# Mutating a nanobody against an ECF sigma factor

The target was Sigma-24, of the ECF subfamily, from Candidatus Koribacter versatilis.

Target sequence: MNIRTYVGPAPYATGADFCRIFESNMDRLYLLALLLTGDHAVAESCFVTGLQDARGGNRVFKDWADTWARRTVILNAIRAVRPASHKSDHNVSNAVVAEFATGAPLLRALLEMPTFDRFIYVVCVLEGYSDHQCALLIGSTRKAVTEARMRAIETLGDPAFVQQQLHTLENERQLRPERNLDFPGNPLAATA

Starting nanobody, numbered sequentially along the chain: DVQLVESGGGLVNPGGSLRLSCAASGRTLSDDVVGWFRQAPGKEREFVVAINSKGDTLDAVSLEGRFTISRDNAKNTVYLQINSLRPEDTAVYYCASDDGRPGFDLREPEFYEYWGQGTLVTVSS

Computed backbone of the complex, before any changes:
């Protein structure tokens, strides 16, 4: 038998891993929070609290940490907005809608949808959760989720076009919070 | 049609060991997250241990490493080795599987799509 000295990292994500994930994916994670919350202040809070929850939460496999980070942002957005299928509310600020007017008309259309339908589209269609998984995350029924997803797709058309606009915005950095990165002293990576 | 079938339960003495099996049909477990859960009489179902498709494992810290999961992909079977059995380990043990979207908390039983019927482990007091 061979005794192997294990010197590699543990199979679980560390707090430092999550700091790196949030920093490396800041534009994607912030845009996710903004599309869900419709408000820059609430989106920033979801991003920051999402990092705190990831660092302080249950152990997570290292190779799952990227998706887990996105989950913590989504859960914080759900807590902040409390989307419900029986409400016909729109909770997006006019200033946020206006930011998408010229460069991302499908994302603007997404933001103008009823809040529940927007959450379902983002979580199911853009993030790839099944209707069952989405219902569990939001605290709704599978039927309500399926109906909202179908309404949202009918409104927005082929999801590939929405994904393309997301990709473009993520690369342009238009929606990132202003900050100076002082690596390795990055406040997000070291202190979040 | 997906079925998970647990076996290997029974009556054991304290300090003993037991190996449970979970055989699957209708689904290939090698691509899944597979978890073991247990439910003692009058208690909620609790997480024991899970294994992902890469073979990484996650166990409940309160169980002190006495529970080990392994997988035999050729037999489409997952095992639970239980060592140093105690009377408080008496429970029905269930295996569960899911295609393992990484964003779910695999400790939560409602996120698993497929469940076996359970096998009873009784540790004499």
């Amino acid at each position: 038998m061979n005794i192997r000295t294990y010197v590699g990292p543990a199979p679980y994500a560390t707090g430092a891993d999550f700091c790196r994930i949030f920093e490396s994916n800041m534009d994607r994670l912030y845009l996710l929070a903004l599309l869900l919350t419709g408000d820059h202040a609430v989106a920033e809070s979801c991003f920051v609290t999402g990092l705190q929850d990831a660092r302080g939460g249950n152990r997570v496999f290292k190779d799952w940490a990227d998706t887990w980070a996105r989950r913590t942002v989504i859960l914080n957005a759900i807590r902040a907005v409390r989307p419900a299928s029986h409400k016909s509310d729109h909770n997006v600020s006019n200033a946020v809608v206006a930011e998408f007017a010229t460069g991302a008309p499908l994302l603007r259309a997404l933001l103008e949808m009823p809040t529940f339908d927007r959450f379902i589209y983002v979580v199911c269609v853009l993030e790839g959760y099944s209707d069952h998984q989405c219902a569990l995350l939001i605290g709704s029924t599978r039927k309500a989720v399926t109906e909202a997803r179908m309404r949202a797709i009918e409104t927005l058309g082929d999801p590939a076009f929405v994904q393309q606009q997301l990709h473009t915005l993520e690369n342009e950095r238009q929606l990132r919070p202003e900050r100076n990165l002082d690596f390795p002293g990055n406040p997000l990576a070291a202190t979040a | 049609d997906v079925q998970l079938v647990e076996s290997g339960g029974g009556l054991v003495n304290p300090g003993g060991s037991l190996r449970l099996s979970c055989a699957a049909s209708g689904r290939t477990l090698s691509d899944d997250v597979v978890g073991w859960f247990r439910q003692a009489p009058g208690k909620e179902r609790e997480f024991v241990v899970a294994i992902n498709s890469k073979g990484d494992t996650l166990d409940a810290v309160s169980l002190e490493g006495r529970f080990t999961i392994s997988r035999d992909n050729a037999k489409n079977t997952v095992y639970l080795q239980i060592n140093s059995l105690r009377p408080e380990d008496t429970a029905v043990y269930y295996c569960a599987s899911d295609d393992g979207r990484p964003g779910f908390d695999l400790r939560e039983p409602e996120f698993y799509e497929y469940w076996g019927q359970g096998t009873l482990v009784t540790v004499s007091s």

All structures and effects described here were computed rather than measured, and real binding may differ.

## 1. D56G, R101K and G103T

Swapping in D56G, R101K and G103T gave a weaker predicted binder than the baseline, here the starting design. In CDR2, D56 had rested against target F61. In CDR3, R101 had leaned on target Y129, and the G103 backbone had hydrogen-bonded to target R71. The variant could not be placed reliably on the target, and no single mutation could be blamed.

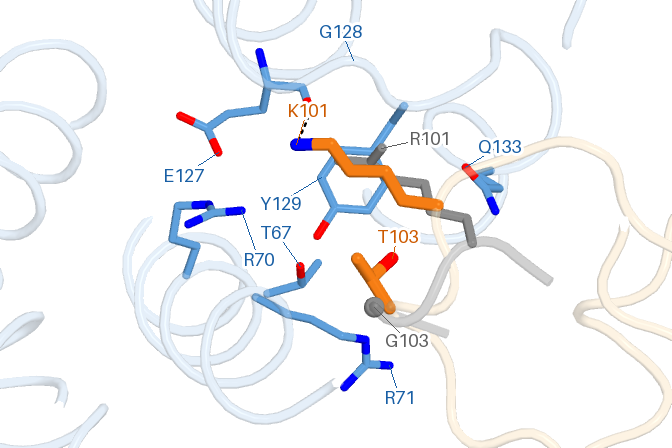
Close-up of R101K and G103T, with old side chains in gray, new ones in orange, and target residues including T67, R71 and Y129 in blue. Only one of the repeated predictions is pictured each time, with dashes for its possible hydrogen bonds; a bond that most other predictions lack is treated as absent in the text.

## 2. D56S

The model suggested that D56S left affinity lower than before. The binder's aspartate sat close to target D63, so a neutral serine might have relieved repulsion. Yet no convincing complex emerged, hinting that the aspartate's fit against target F61, or its influence on the CDR2 loop, outweighed that repulsion.

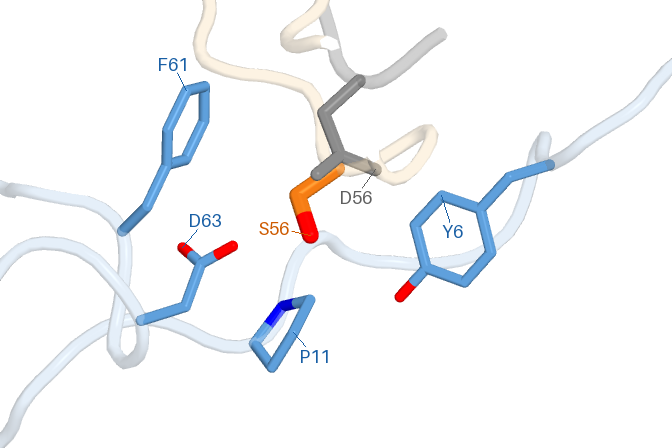
Close-up of D56S with target Y6, P11, F61 and D63.

## 3. P102L

Against the baseline, P102L likely lost on binding. The CDR3 proline had lain against target T67, and with leucine the docking became uncertain. Proline restricts the backbone as well as offering a compact nonpolar surface, so a larger, more flexible residue may have disturbed both loop shape and fit.

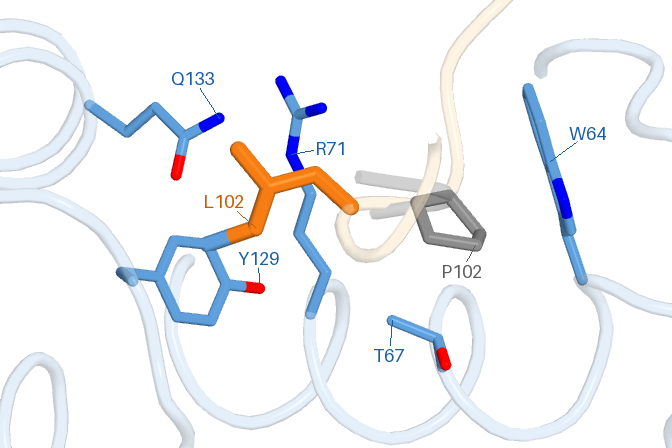
Close-up of P102L with target W64, T67, R71 and Y129.

## 4. K54R, D56R and F104V

Under K54R, D56R and F104V, predicted binding was worse. In CDR2, K54 had formed a salt bridge with target D63, while F104 in CDR3 only grazed target W64, W68 and Q133. Arginines at 54 and 56 could in principle have complemented that target aspartate, but the variant found no dependable binding mode.

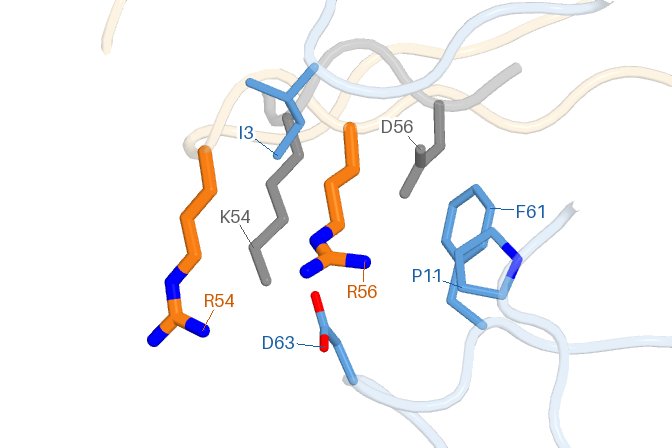
Close-up of D56R and K54R with target I3, P11, F61 and D63.

## 5. K54R, P102K and D105H

With K54R, P102K and D105H swapped in, the nanobody ended up a weaker binder in the prediction. These positions had touched target D63, T67 and W68, respectively, and the new complex was too uncertain to read. Losing the proline was a plausible cause, given P102L, though the other mutations were not tested separately.

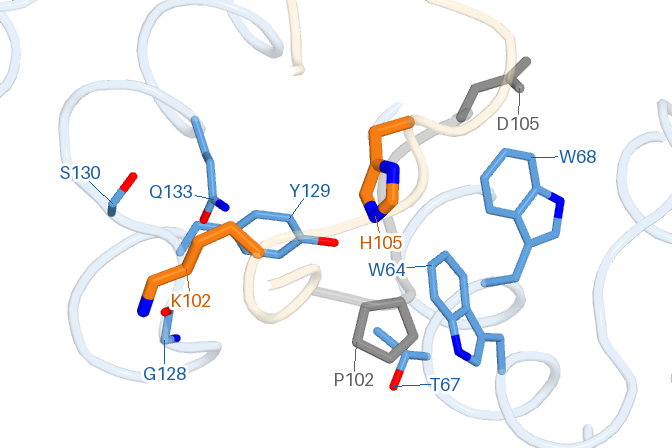
Close-up of P102K and D105H, laid onto the baseline's pose, with target W64, T67, W68 and Y129.

## 6. D56N

The model put affinity lower with D56N than with the baseline. Asparagine keeps nearly the shape of aspartate without its charge, making this a gentle way to remove the repulsion from target D63. Even so, the placement became unreliable. Shape alone apparently did not account for what the binder's aspartate provided beside target F61.

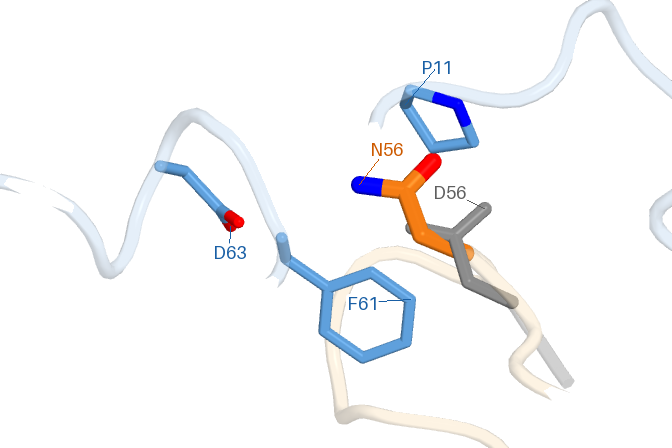
Close-up of D56N with target P11, F61 and D63.

## 7. D98E

D98E likely lost to the baseline on binding. This CDR3 aspartate had no persistent contact with the target, yet lengthening it by a methylene left the nanobody without a credible position. The contacts did not explain the result, although an indirect effect on the loop was possible.

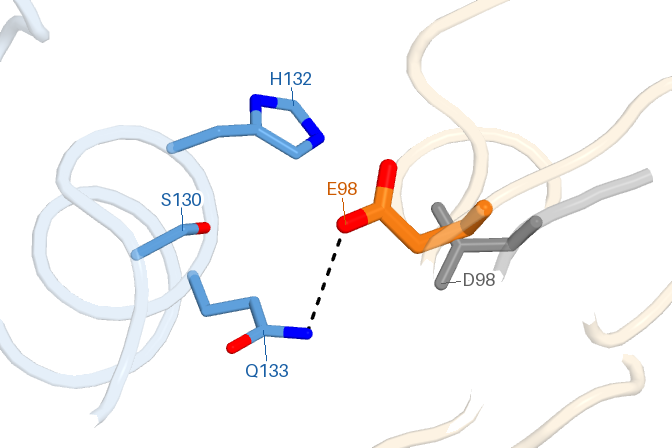
Close-up of D98E with target S130, H132 and Q133.

## 8. N52V, R101M and R107Y

Under N52V, R101M and R107Y, modelled binding was poorer. N52 in CDR2 had met target F61, and R101 had met target Y129. In CDR3, R107 had lain along target N58 and hydrogen-bonded to the backbone of target R59. All the replacements were more hydrophobic, but without a trustworthy complex their individual effects remained unknown.

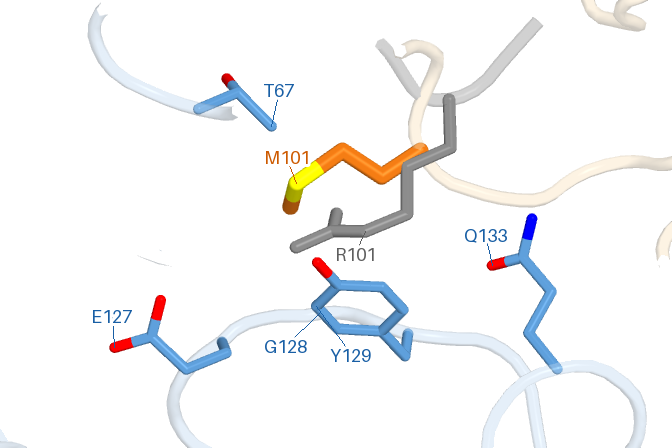
Close-up of R101M with target T67, E127, G128 and Y129.

## 9. V33K, D59S and F104L

Swapping in V33K, D59S and F104L produced a weaker predicted binder, with no well-defined placement. V33 in CDR1 had touched target W64, and the binder's D59 in CDR2 had held target R59 through a salt bridge and a backbone hydrogen bond. Putting a charge at the nonpolar contact or removing the salt bridge could each have hurt, as could trimming the lightly engaged F104.

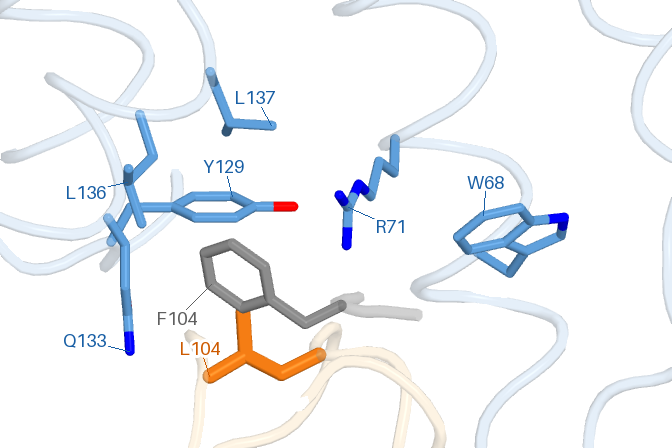
Close-up of F104L with target W68, R71, Q133 and L136.

## 10. F111D

The model suggested that F111D left affinity far higher than before. The CDR3 phenylalanine had rested on target L136, whereas the aspartate only brushed it, and the nanobody shifted on the target. In the new arrangement, the binder's F104 settled against target W64, its D56 also reached target A10, and its R101 left target Y129.

Giving up a hydrophobic contact would ordinarily be costly, so the gain probably came from the new seating. An acid might also have suited the vicinity of target R71, though no salt bridge was seen in this variant. F111D was carried forward into the baseline.

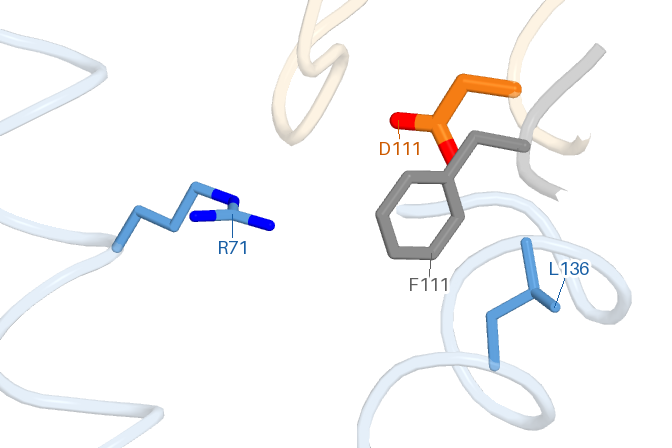
Close-up of F111D with target R71 and L136.

## 11. D56S

Against the new baseline, D56S likely lost on binding by a wide margin. The binder's aspartate now touched target A10 as well as F61, still with target D63 nearby. Serine again left the complex unresolved, so the preference for aspartate had survived the shift in position.

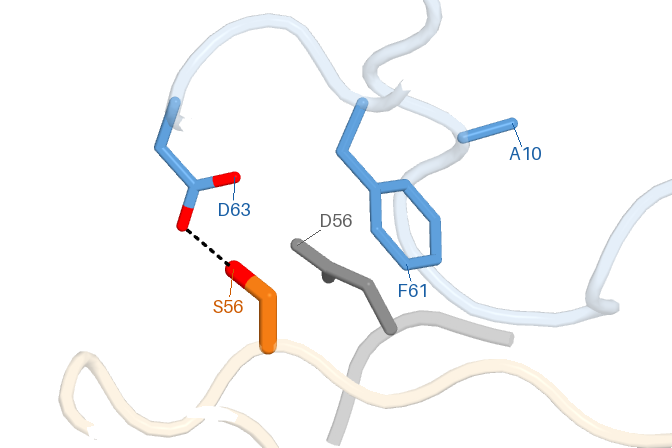
Close-up of D56S with target A10, F61 and D63.

## 12. D56S, R101A and L106F

Under D56S, R101A and L106F, predicted binding was much worse, and no reliable complex formed. R101 had only skimmed target Q133, but L106 in CDR3 had nestled against target F61 and W64, where phenylalanine might have been too bulky. Since D56S alone caused a large loss, the result showed only that the other mutations did not rescue it.

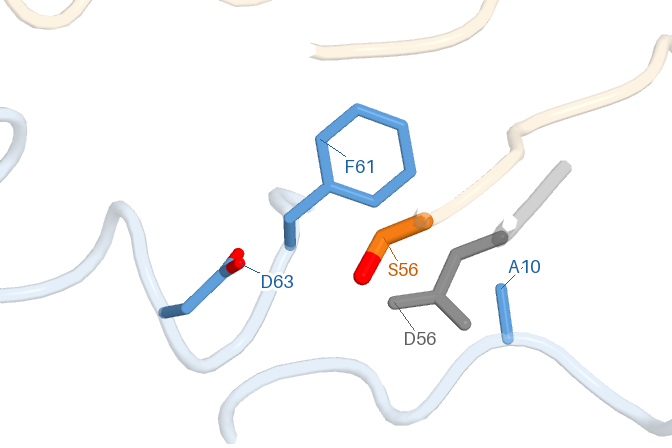
Close-up of D56S with target A10, F61 and D63.

## 13. D56T

With D56T swapped in, the nanobody was expected to bind far more weakly. Threonine offered a methyl group that might have suited target A10 and F61, but the docking was again uncertain. Serine, asparagine and threonine had each fallen short alone, suggesting a need for the carboxylate itself that the contacts did not explain.

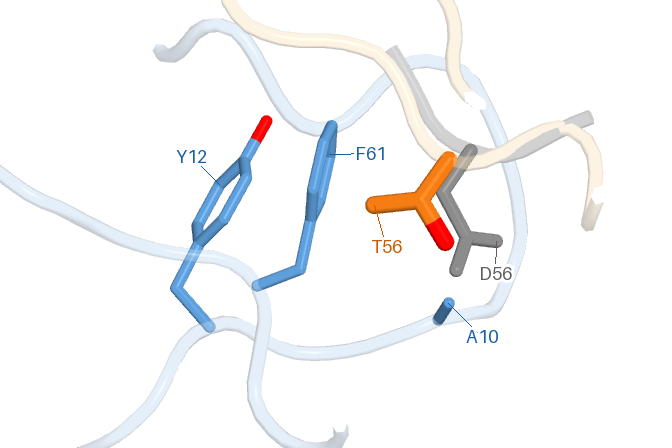
Close-up of D56T, laid onto the baseline's pose, with target A10, Y12 and F61.

## 14. R107L

The model suggested that R107L lowered affinity. Leucine kept the contact with target N58 and removed a positive charge near target R59, but gave up arginine's hydrogen bond to that residue's backbone. CDR2 changed its grip too. The binder's L58 gained target V60, while its T57 lost a backbone hydrogen bond to target Y12 and its D59 lost both polar links to target R59. Leucine seemingly offered too little in return.

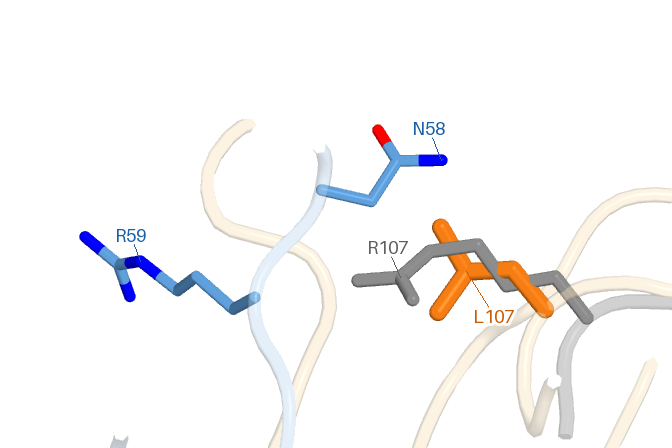
Close-up of R107L with target N58 and R59.

## 15. K54S, F104I and R107Y

Against the baseline, K54S, F104I and R107Y together likely won on binding. S54 replaced the salt bridge to target D63 with a hydrogen bond, I104 kept the contact with target W64, and Y107 lay against target N58. Elsewhere in the binder, D105 gained a hydrogen bond to target N58, D111 formed a salt bridge with target R71, and L58 reached target V60.

The binder's T57 and D59 lost the same polar links as with R107L, so those links were evidently dispensable, perhaps offset here by the new CDR3 bonds. No single mutation could take the credit, particularly as R107Y had also appeared in losing variant 8. All three joined F111D in the baseline.

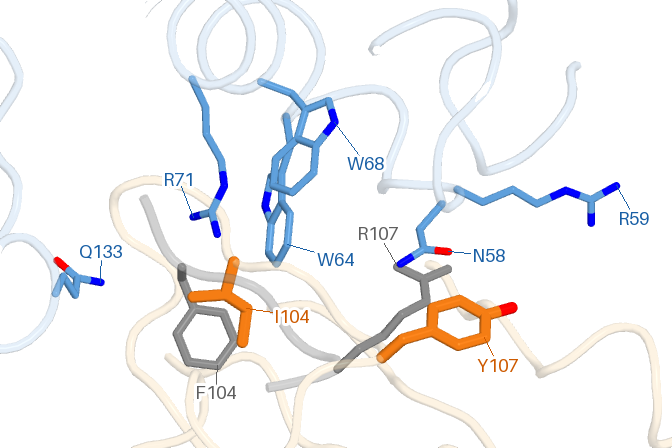
Close-up of F104I and R107Y with target N58, R59, W64, W68 and R71.

## 16. S54R, I104F and L106P

Under S54R, I104F and L106P, computed binding was worse. R54 touched target D63 without keeping serine's hydrogen bond, F104 stayed on target W64, and P106 still met target F61 and W64. The binder's V33 picked up target F61, and its R101 engaged the target's G128 backbone and S130.

However, the binder's L58 came away from target Y12, its P102 left target T67, and its D105 lost the hydrogen bond to target N58. The additional proline may have reshaped CDR3, though its effect was not isolated.

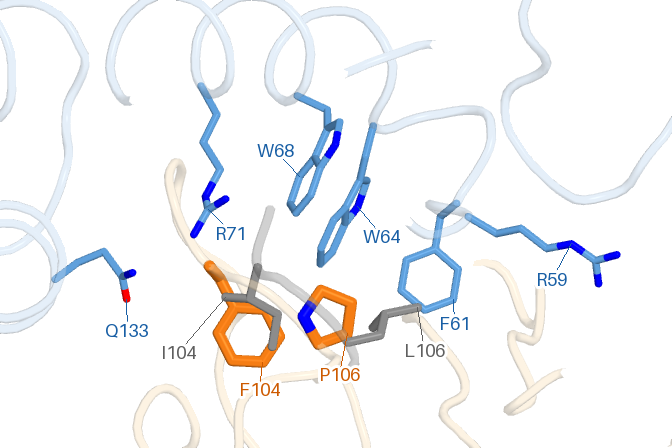
Close-up of L106P and I104F with target F61, W64, W68 and R71.

## 17. Y107L

Swapping in Y107L made for a much weaker predicted binder. The binder's tyrosine had lain against target N58, and with leucine there was no longer a dependable placement. Leucine had now lost to both arginine and tyrosine here. Both reach further and end in flat groups with polar atoms, which may suit this polar target loop better than a branched hydrocarbon does.

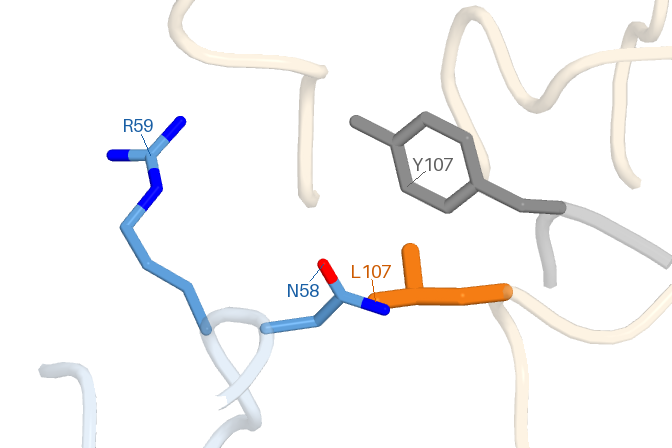
Close-up of Y107L with target N58 and R59.

## 18. S54G, L58S and R101E

The model suggested that S54G, L58S and R101E left affinity far lower than before. G54 lost the hydrogen bond to target D63. The binder's L58 had spanned target Y12, R59, V60 and F61, whereas serine retained only Y12 and F61. E101 met target W64, where arginine had just grazed target G128 and Q133.

The nanobody shifted, bringing its N52 to target W64 and its E113 against target H132 and into a salt bridge with target R142. These gains apparently did not repay the weakened CDR2 contacts, though the mutations' shares could not be separated.

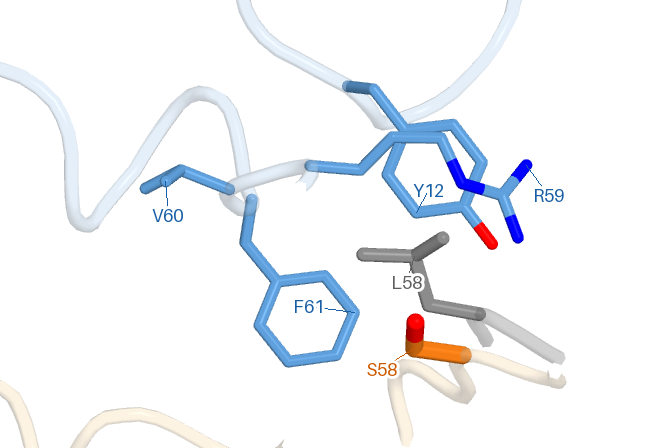
Close-up of L58S with target Y12, R59, V60 and F61.

## The best design and what the target favors

Variant 15 was the best overall, carrying K54S, F104I, R107Y and F111D. It was predicted to bind far better than the starting nanobody, with a confidently modelled interface.

Final sequence: DVQLVESGGGLVNPGGSLRLSCAASGRTLSDDVVGWFRQAPGKEREFVVAINSSGDTLDAVSLEGRFTISRDNAKNTVYLQINSLRPEDTAVYYCASDDGRPGIDLYEPEDYEYWGQGTLVTVSS

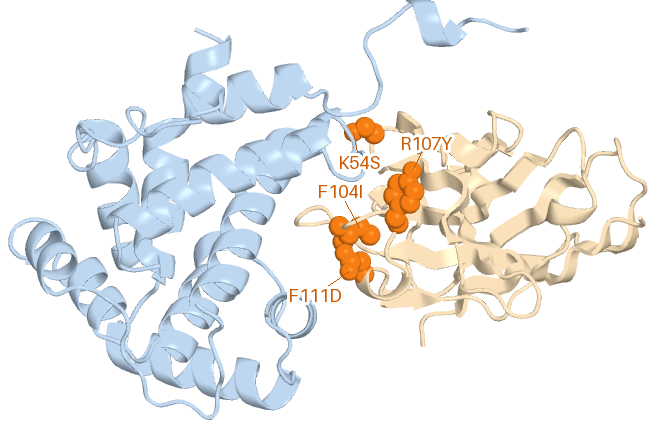
The whole final complex, with the target in pale blue, the binder in pale orange, and side chains that differ from the start as orange spheres.

The predictions favored a binder that covered the target's aromatic F61 and W64. The binder's A50, N52, D56, L58 and L106 surrounded F61, while its aliphatic V33, I104 and L106 met W64. Leucine at binder position 58 also spanned target Y12, R59 and V60, and the compact P102 fitted against target T67, G128 and Y129.

Around that core, the favored design used polar side chains. Its N52 and S54 hydrogen-bonded to target D63, its D105 bonded to target N58 while resting on W68, and its Y107 also lay against N58. Aspartate in place of phenylalanine at 111 was the only mutation that helped by itself, and it eventually paired with target R71.

The predictions argued against replacing the binder's D56, despite the like charge nearby, and against lengthening D98 or putting leucine at 102 or 107. Arginine at 54 and serine at 58 appeared only in losing combinations, so those warnings were less certain.